# A nanobody against biotin carboxyl carrier protein

Our target is the biotin carboxyl carrier protein of acetyl-CoA carboxylase from Moorella. The site we will look at is a patch of strands and loops, where an exposed tryptophan lies among charged side chains, glutamines and valines.

The target sequence: MKRHFQVTVNGETFNVEVEELGRGFDYLQPVIKNQSKKSTFIYHNDIPNQRPHMPQNDFTVTAPLPGTVVDVWVKPGQKVSQGQVLLIIEAMKMENEIQAPFDGVVHEIMVQAGSSVTGGQPLVRLGH

The starting binder, a nanobody of 112 residues: EVQLVESGGGLVQAGGSLRLSCVASGIITDLNLLAWYRQPPGNERDWVATIKGGRIYYADSVKGRFTVSRDNAKNTLYLQMNSLEPEDTATYYCWDYDRDIWGQGTLVTVSS

Co-folded model of the target and the binder:
């Protein structure tokens, strides 16, 4: 069953749709979709921002936790396989291997060795 | 200009073994990221294994059958291939990440 909520975060109000996927209600976080109102657009309010984008079936690999990129093991244009290490992040003196979640091609690398990253930060964009 | 030269390919029966070598004309060290890839006939080049320092990673399709090693004194990267299957038939390439160079490849053919 889908439910709709109006949620306020940092003084901004969002319309969210929540679908319960199982038990464990306290860990379910609303995914902000179809936001109907945002306080102001960043550049200016009169630009239509609905230009259709032809998706390239890309997937963005993100940082699982904050840390520092120690090393990057792939280059743009490179074919990668599921499980192949893309880059290494150090957090709390532990190295974390960031692996390809599926076979793909590296379309973009958004960080470099020495970059500080936060949890959820985009690292590598993979396509097919 | 550094070059990579693979060797050791050939024809082998299923269940057999081969050892490939990749000799670099320049110095390689534990700091270099080196990899093996393979290109099956009519297909794209697929990742096989990566080595940097003491870290070695393998594609799932070759785990437990293939072993990578490196002899820095000889500037050579090795791929020991055991329990070969017909699906392992491919041209095998080594790749130097830091220099972004590839070898010319060595053909491995596994017959059933």

Numbering runs sequentially along each chain, with no antibody scheme. Every structure and binding effect we will see is computed, and none is measured. Each variant is built on and compared with the baseline, the best design up to that point.

## N32D/Y97Q

We begin in the binder's CDR1 and CDR3. N32 has no steady contact, while Y97 lies against target W73, V74 and K75 and hydrogen-bonds to the backbone of V72 and with K75. The variant scores far below the baseline. No reliable pose emerges, and we cannot divide the blame between the new charge and the lost ring.

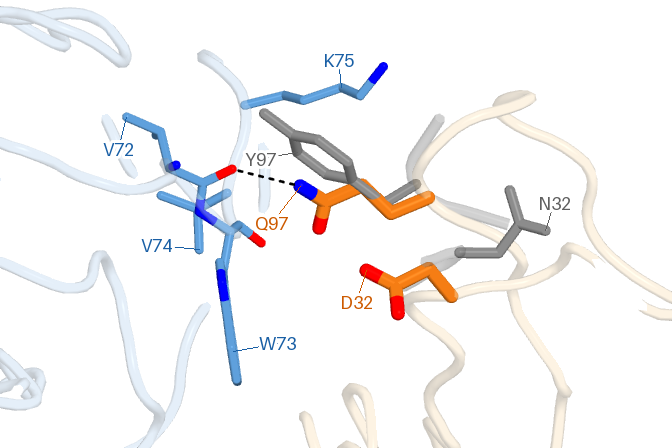
N32D/Y97Q near target V72, W73, V74 and K75, with old side chains in gray, new ones in orange and target residues in blue. These views use one predicted model apiece and draw its polar contacts as dashes; some don't hold up in repeat predictions, and the text doesn't count them.

## Y97W

Now binder Y97 alone changes, exchanging the ring that covers target W73 to K75 for a larger one. Predicted affinity falls sharply, and the binder's placement becomes uncertain. Tryptophan may be too bulky here, or unable to reproduce tyrosine's hydrogen bonding.

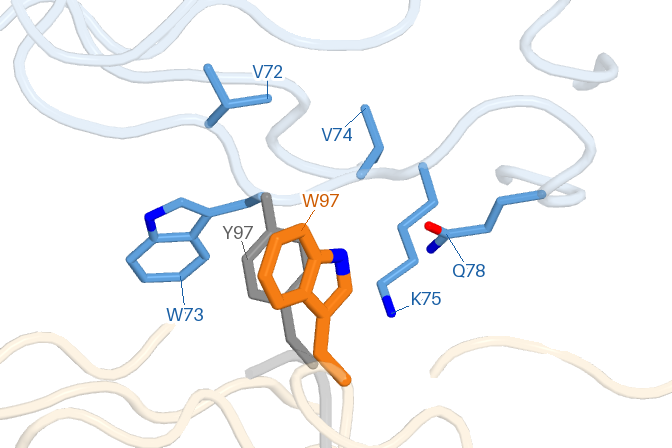
Y97W beside target V72, W73, V74, K75 and Q78.

## L33K/W95Q

Here two hydrophobic binder residues turn polar: L33 in CDR1, which touches target W73, and W95 in CDR3, which rests on K75 and Q78. This pair scores well below the baseline, with no trustworthy pose. Burying a lysine charge beside W73 could be costly, but neither substitution is tested alone.

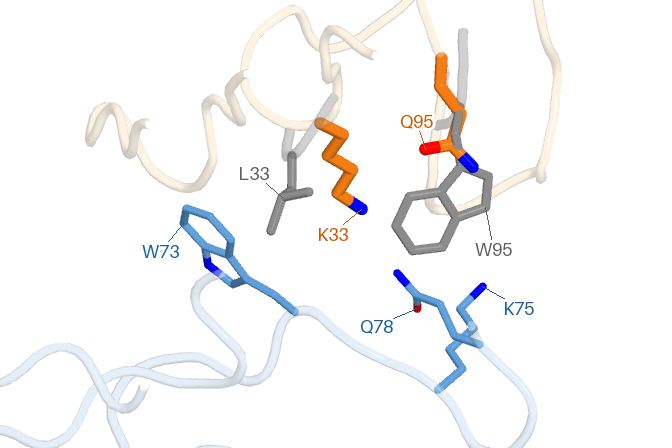
L33K/W95Q with target W73, K75 and Q78.

## R55V

In the binder's CDR2, R55 leans on target W73 and forms a salt bridge with E95. With valine there, predicted affinity drops steeply and the complex is no longer placed with confidence. A short, neutral side chain probably supplies neither the reach nor the charge.

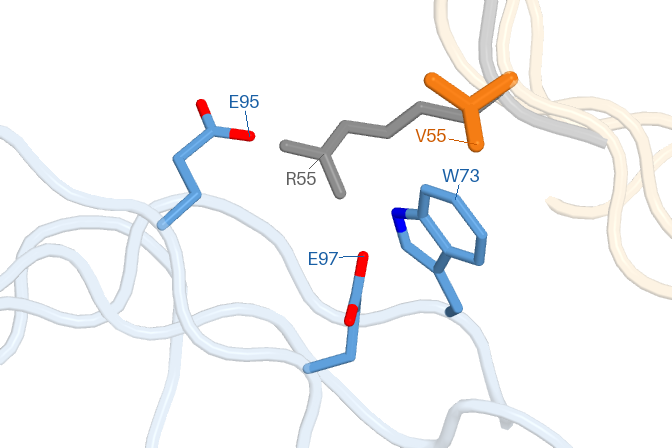
R55V laid onto the earlier design's pose, with target W73, E95 and E97.

## L33F

Back at binder L33, the leucine against target W73 becomes an aromatic residue. The result is a large fall in predicted affinity, without a dependable pose. Pairing two rings sounds attractive, but the space may suit only the smaller, branched leucine.

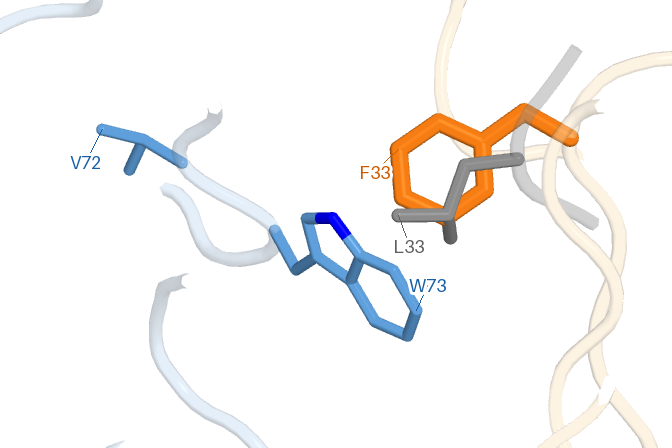
L33F next to target V72 and W73.

## L31S

Binder L31, also in CDR1, has no lasting contact with the target. Changing it to serine leaves the variant about level with the baseline, which we keep. Serine makes no steady contact either, so this position seems to matter little to the interface.

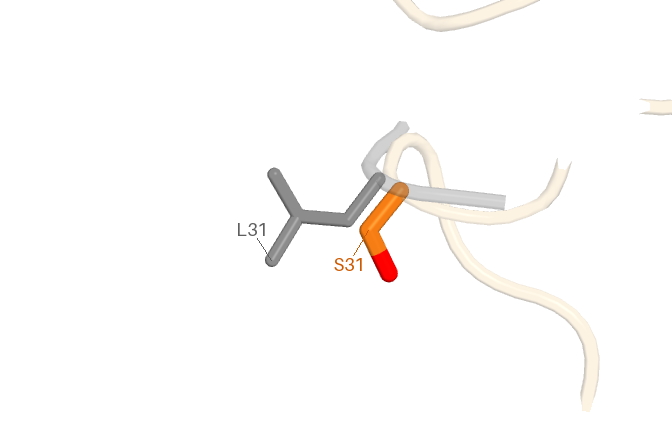
L31S, with no target residue near enough to draw.

## L33Y

This variant replaces binder L33, the neighbor of target W73, with a ring carrying a hydroxyl. It scores far below the baseline and yields no convincing pose. As with phenylalanine, crowding is a plausible cause, and the hydroxyl offers no rescue.

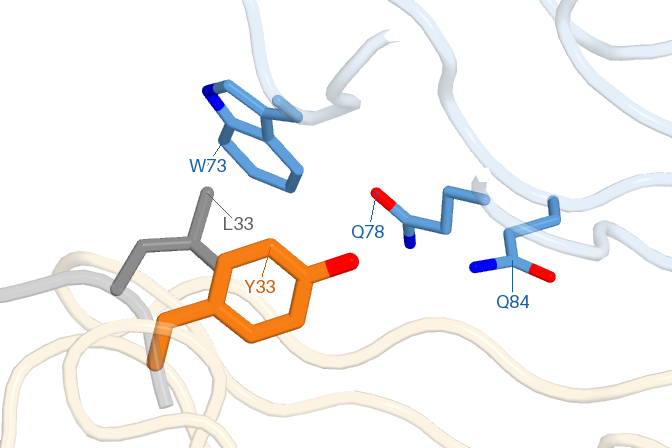
L33Y among target W73, Q78 and Q84.

## I56P/Y97Q

Binder I56, in CDR2, makes no steady contact; Y97 still lies along target V72 to K75. When both change, predicted affinity falls a long way and no pose is well supported. Both variants containing Y97Q have now scored poorly, which may mean this baseline relies on the tyrosine, though neither isolates it.

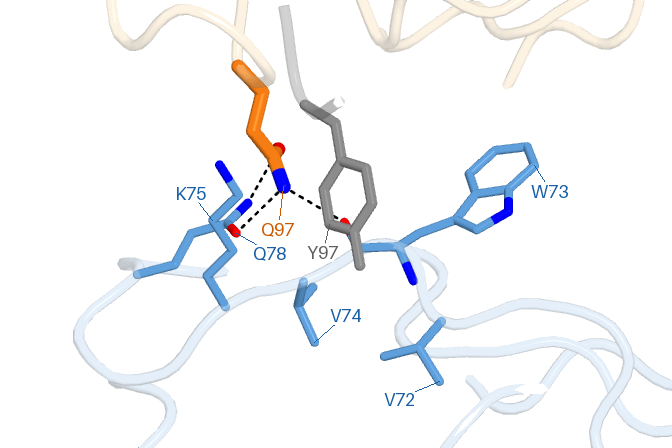
The Y97Q substitution with target V72, W73, V74, K75 and Q78.

## Y57N/W95F

Next, two binder aromatics shrink. Y57 in CDR2 touches target W73, V85 and E97 and hydrogen-bonds to E97, while W95 sits against K75 and Q78. The variant scores above the baseline and takes its place.

N57 hydrogen-bonds to the backbone of target G83 and V85 and nestles against Q84 and V85, whereas F95 has no steady contact. Other contacts rearrange too. Binder R55 now touches target E97, and binder Y97 meets Q78 and hydrogen-bonds to Q84. Binder Y37 loses its hydrogen bonds to Q78 and Q84, and binder D46 its salt bridge with K79. A short amide suits exposed backbone and may explain the gain, but we cannot credit either substitution alone.

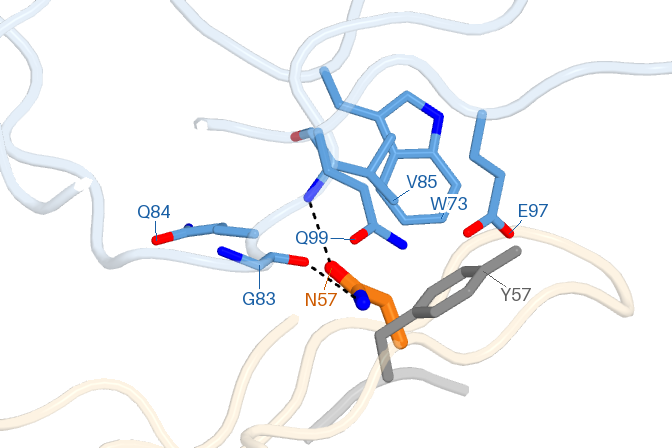
Y57N with target W73, G83, Q84, V85, E97 and Q99.

## K52I

On this baseline, binder K52 in CDR2 lies against target D71 and W73 and forms a salt bridge with D71. Isoleucine sends predicted affinity sharply down and leaves the pose unresolved. It keeps a hydrophobic surface, but presumably leaves the aspartate without a partner.

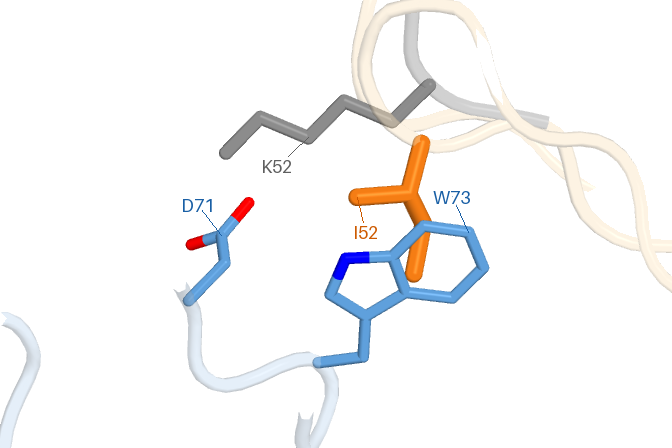
K52I laid onto the earlier design's pose, with target D71 and W73.

## T50F

Binder T50 is a small CDR2 residue in contact with target W73. The phenylalanine variant scores far below the baseline, and its placement is unreliable. The likely lesson echoes position 33: there is little room for another ring beside this tryptophan.

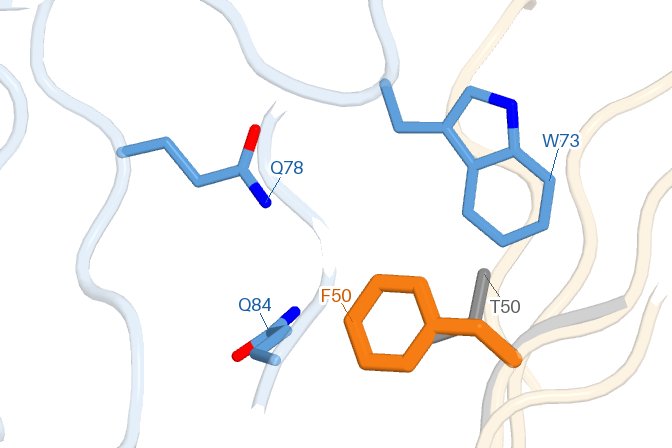
T50F laid onto the earlier design's pose, with target W73, Q78 and Q84.

## K52M

We return to binder K52, which pairs with target D71 and touches W73, and try the similarly long and flexible methionine. Predicted affinity falls heavily, with no credible pose. Lysine's shape without its charge is apparently not enough.

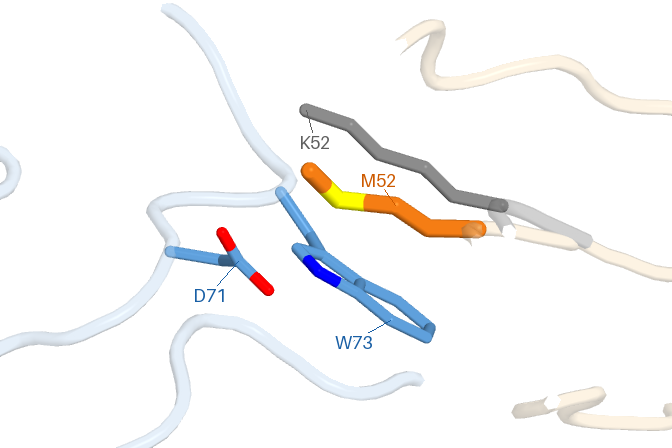
K52M beside target D71 and W73.

## I56P

Binder I56 has no steady contact, but sits between the contacting residues R55 and N57. With proline there, predicted affinity rises, and we carry it forward alongside Y57N/W95F. P56 only grazes target E97, so contacts hardly explain the gain. Proline may stiffen the backbone in a shape that presents its neighbors well.

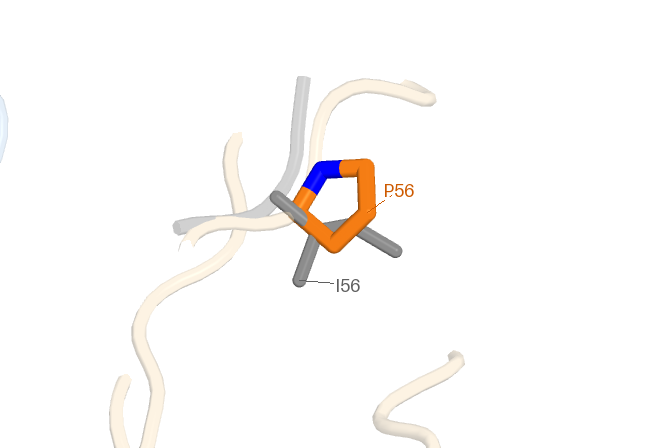
I56P with the old binder laid onto the new pose, and no target residue near enough to draw.

## L33W/N57I

Binder L33 touches target W73, and N57 holds the backbone of G83 and V85. Replacing both with larger hydrophobic residues gives a variant that scores far below the baseline.

The pose shifts. W33 spreads over target W73, V74 and K75, and I57 touches W73 and V85 without the backbone hydrogen bonds. Binder W47 slides from S81 and G83 toward V85, and binder K52 loses its packing on D71 while gaining a hydrogen bond to the backbone of V72. Binder D60 also approaches the like-charged target E97. Crowding, lost hydrogen bonds and repulsion could all contribute.

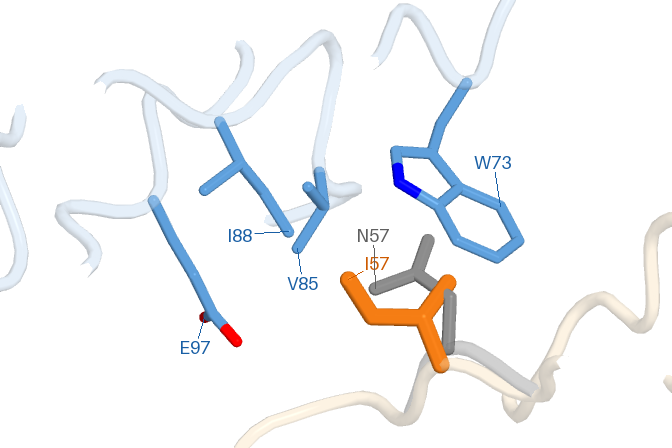
N57I with the old binder laid onto the new pose, near target W73, V85, I88 and E97.

## K52R

This time binder K52, the partner of target D71 and neighbor of W73, changes with its positive charge preserved. Predicted affinity falls by a wide margin. Arginine keeps the salt bridge and the W73 contact, so the contacts alone do not explain it. The pose moves, however, suggesting that this position needs lysine's size as well as its charge.

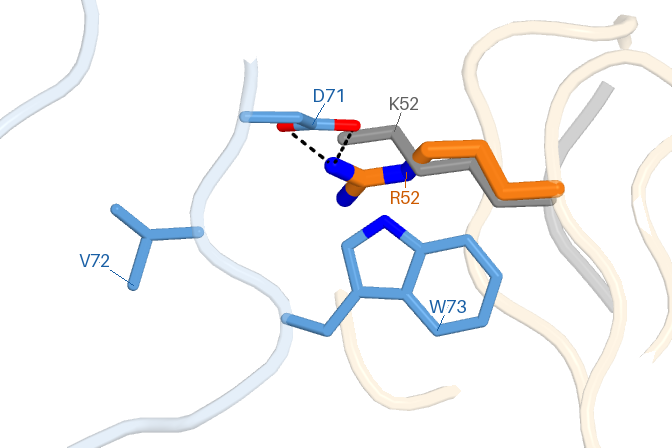
K52R with target D71, V72 and W73.

## Y97Q

In the current baseline, binder Y97 touches target Q78, hydrogen-bonds to Q84 and makes a backbone hydrogen bond with K75. Glutamine here scores above the baseline, and we keep it. Q97 retains the K75 bond and hydrogen-bonds to Q78 and the backbone of W73, so a flexible amide seems to suit this polar edge.

Recall that I56P/Y97Q scored far below the starting design. The same pair is now favorable, and the only difference in background is Y57N/W95F. Those substitutions had already altered the contacts of Y97, perhaps making its ring dispensable.

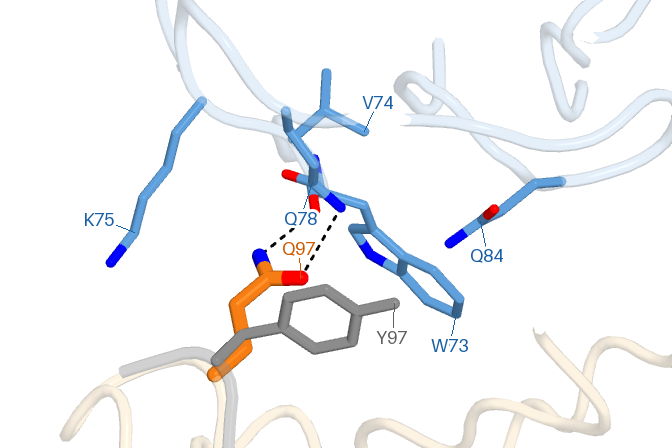
Y97Q with target W73, V74, K75, Q78 and Q84.

## The best design

The best design carries I56P/Y57N/W95F/Q at position 97 from Y97Q. It scores far above the start, and its predicted interface is confident.

Its sequence: EVQLVESGGGLVQAGGSLRLSCVASGIITDLNLLAWYRQPPGNERDWVATIKGGRPNYADSVKGRFTVSRDNAKNTLYLQMNSLEPEDTATYYCFDQDRDIWGQGTLVTVSS

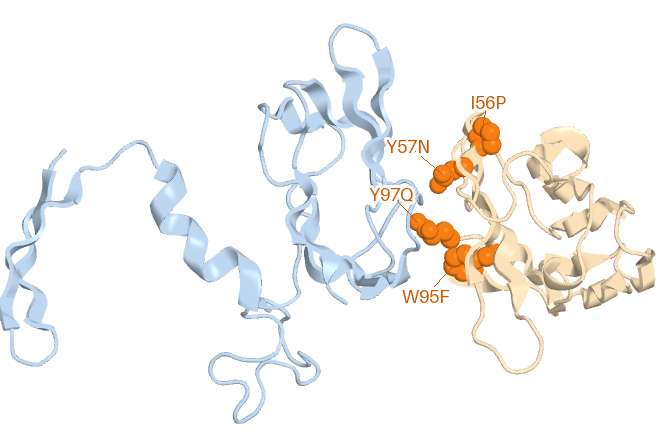
The whole final complex, with the target in pale blue, the binder in pale orange and side chains that differ from the start as orange spheres.

## What this target wants

The predictions favor surrounding target W73 with nonaromatic side chains: binder L33, T50, K52 and R55. Every variant with a ring at 33 or 50 scores far lower, as does the one with lysine at 33.

They also favor positive charges facing the target's acidic residues. Binder position 52 calls for lysine against D71, since isoleucine, methionine and even arginine all fall short. Position 55 prefers arginine to valine; in the final model it pairs with E95 and E97 and touches I88.

Along the polar edges, the models favor amides that reach the target's backbone: binder N57 at G83 and V85, and binder Q97 at W73, with further bonds to K75 and Q78. Glutamine at 97 and proline at 56 are favored only in designs that already carry Y57N/W95F. From the binder's framework, W47 covers target S81, G83 and Q84, and E44 pairs with K79, though neither is varied here.

The predictions therefore argue against adding bulk around target W73, removing the CDR2 charges, or judging a substitution apart from its neighbors.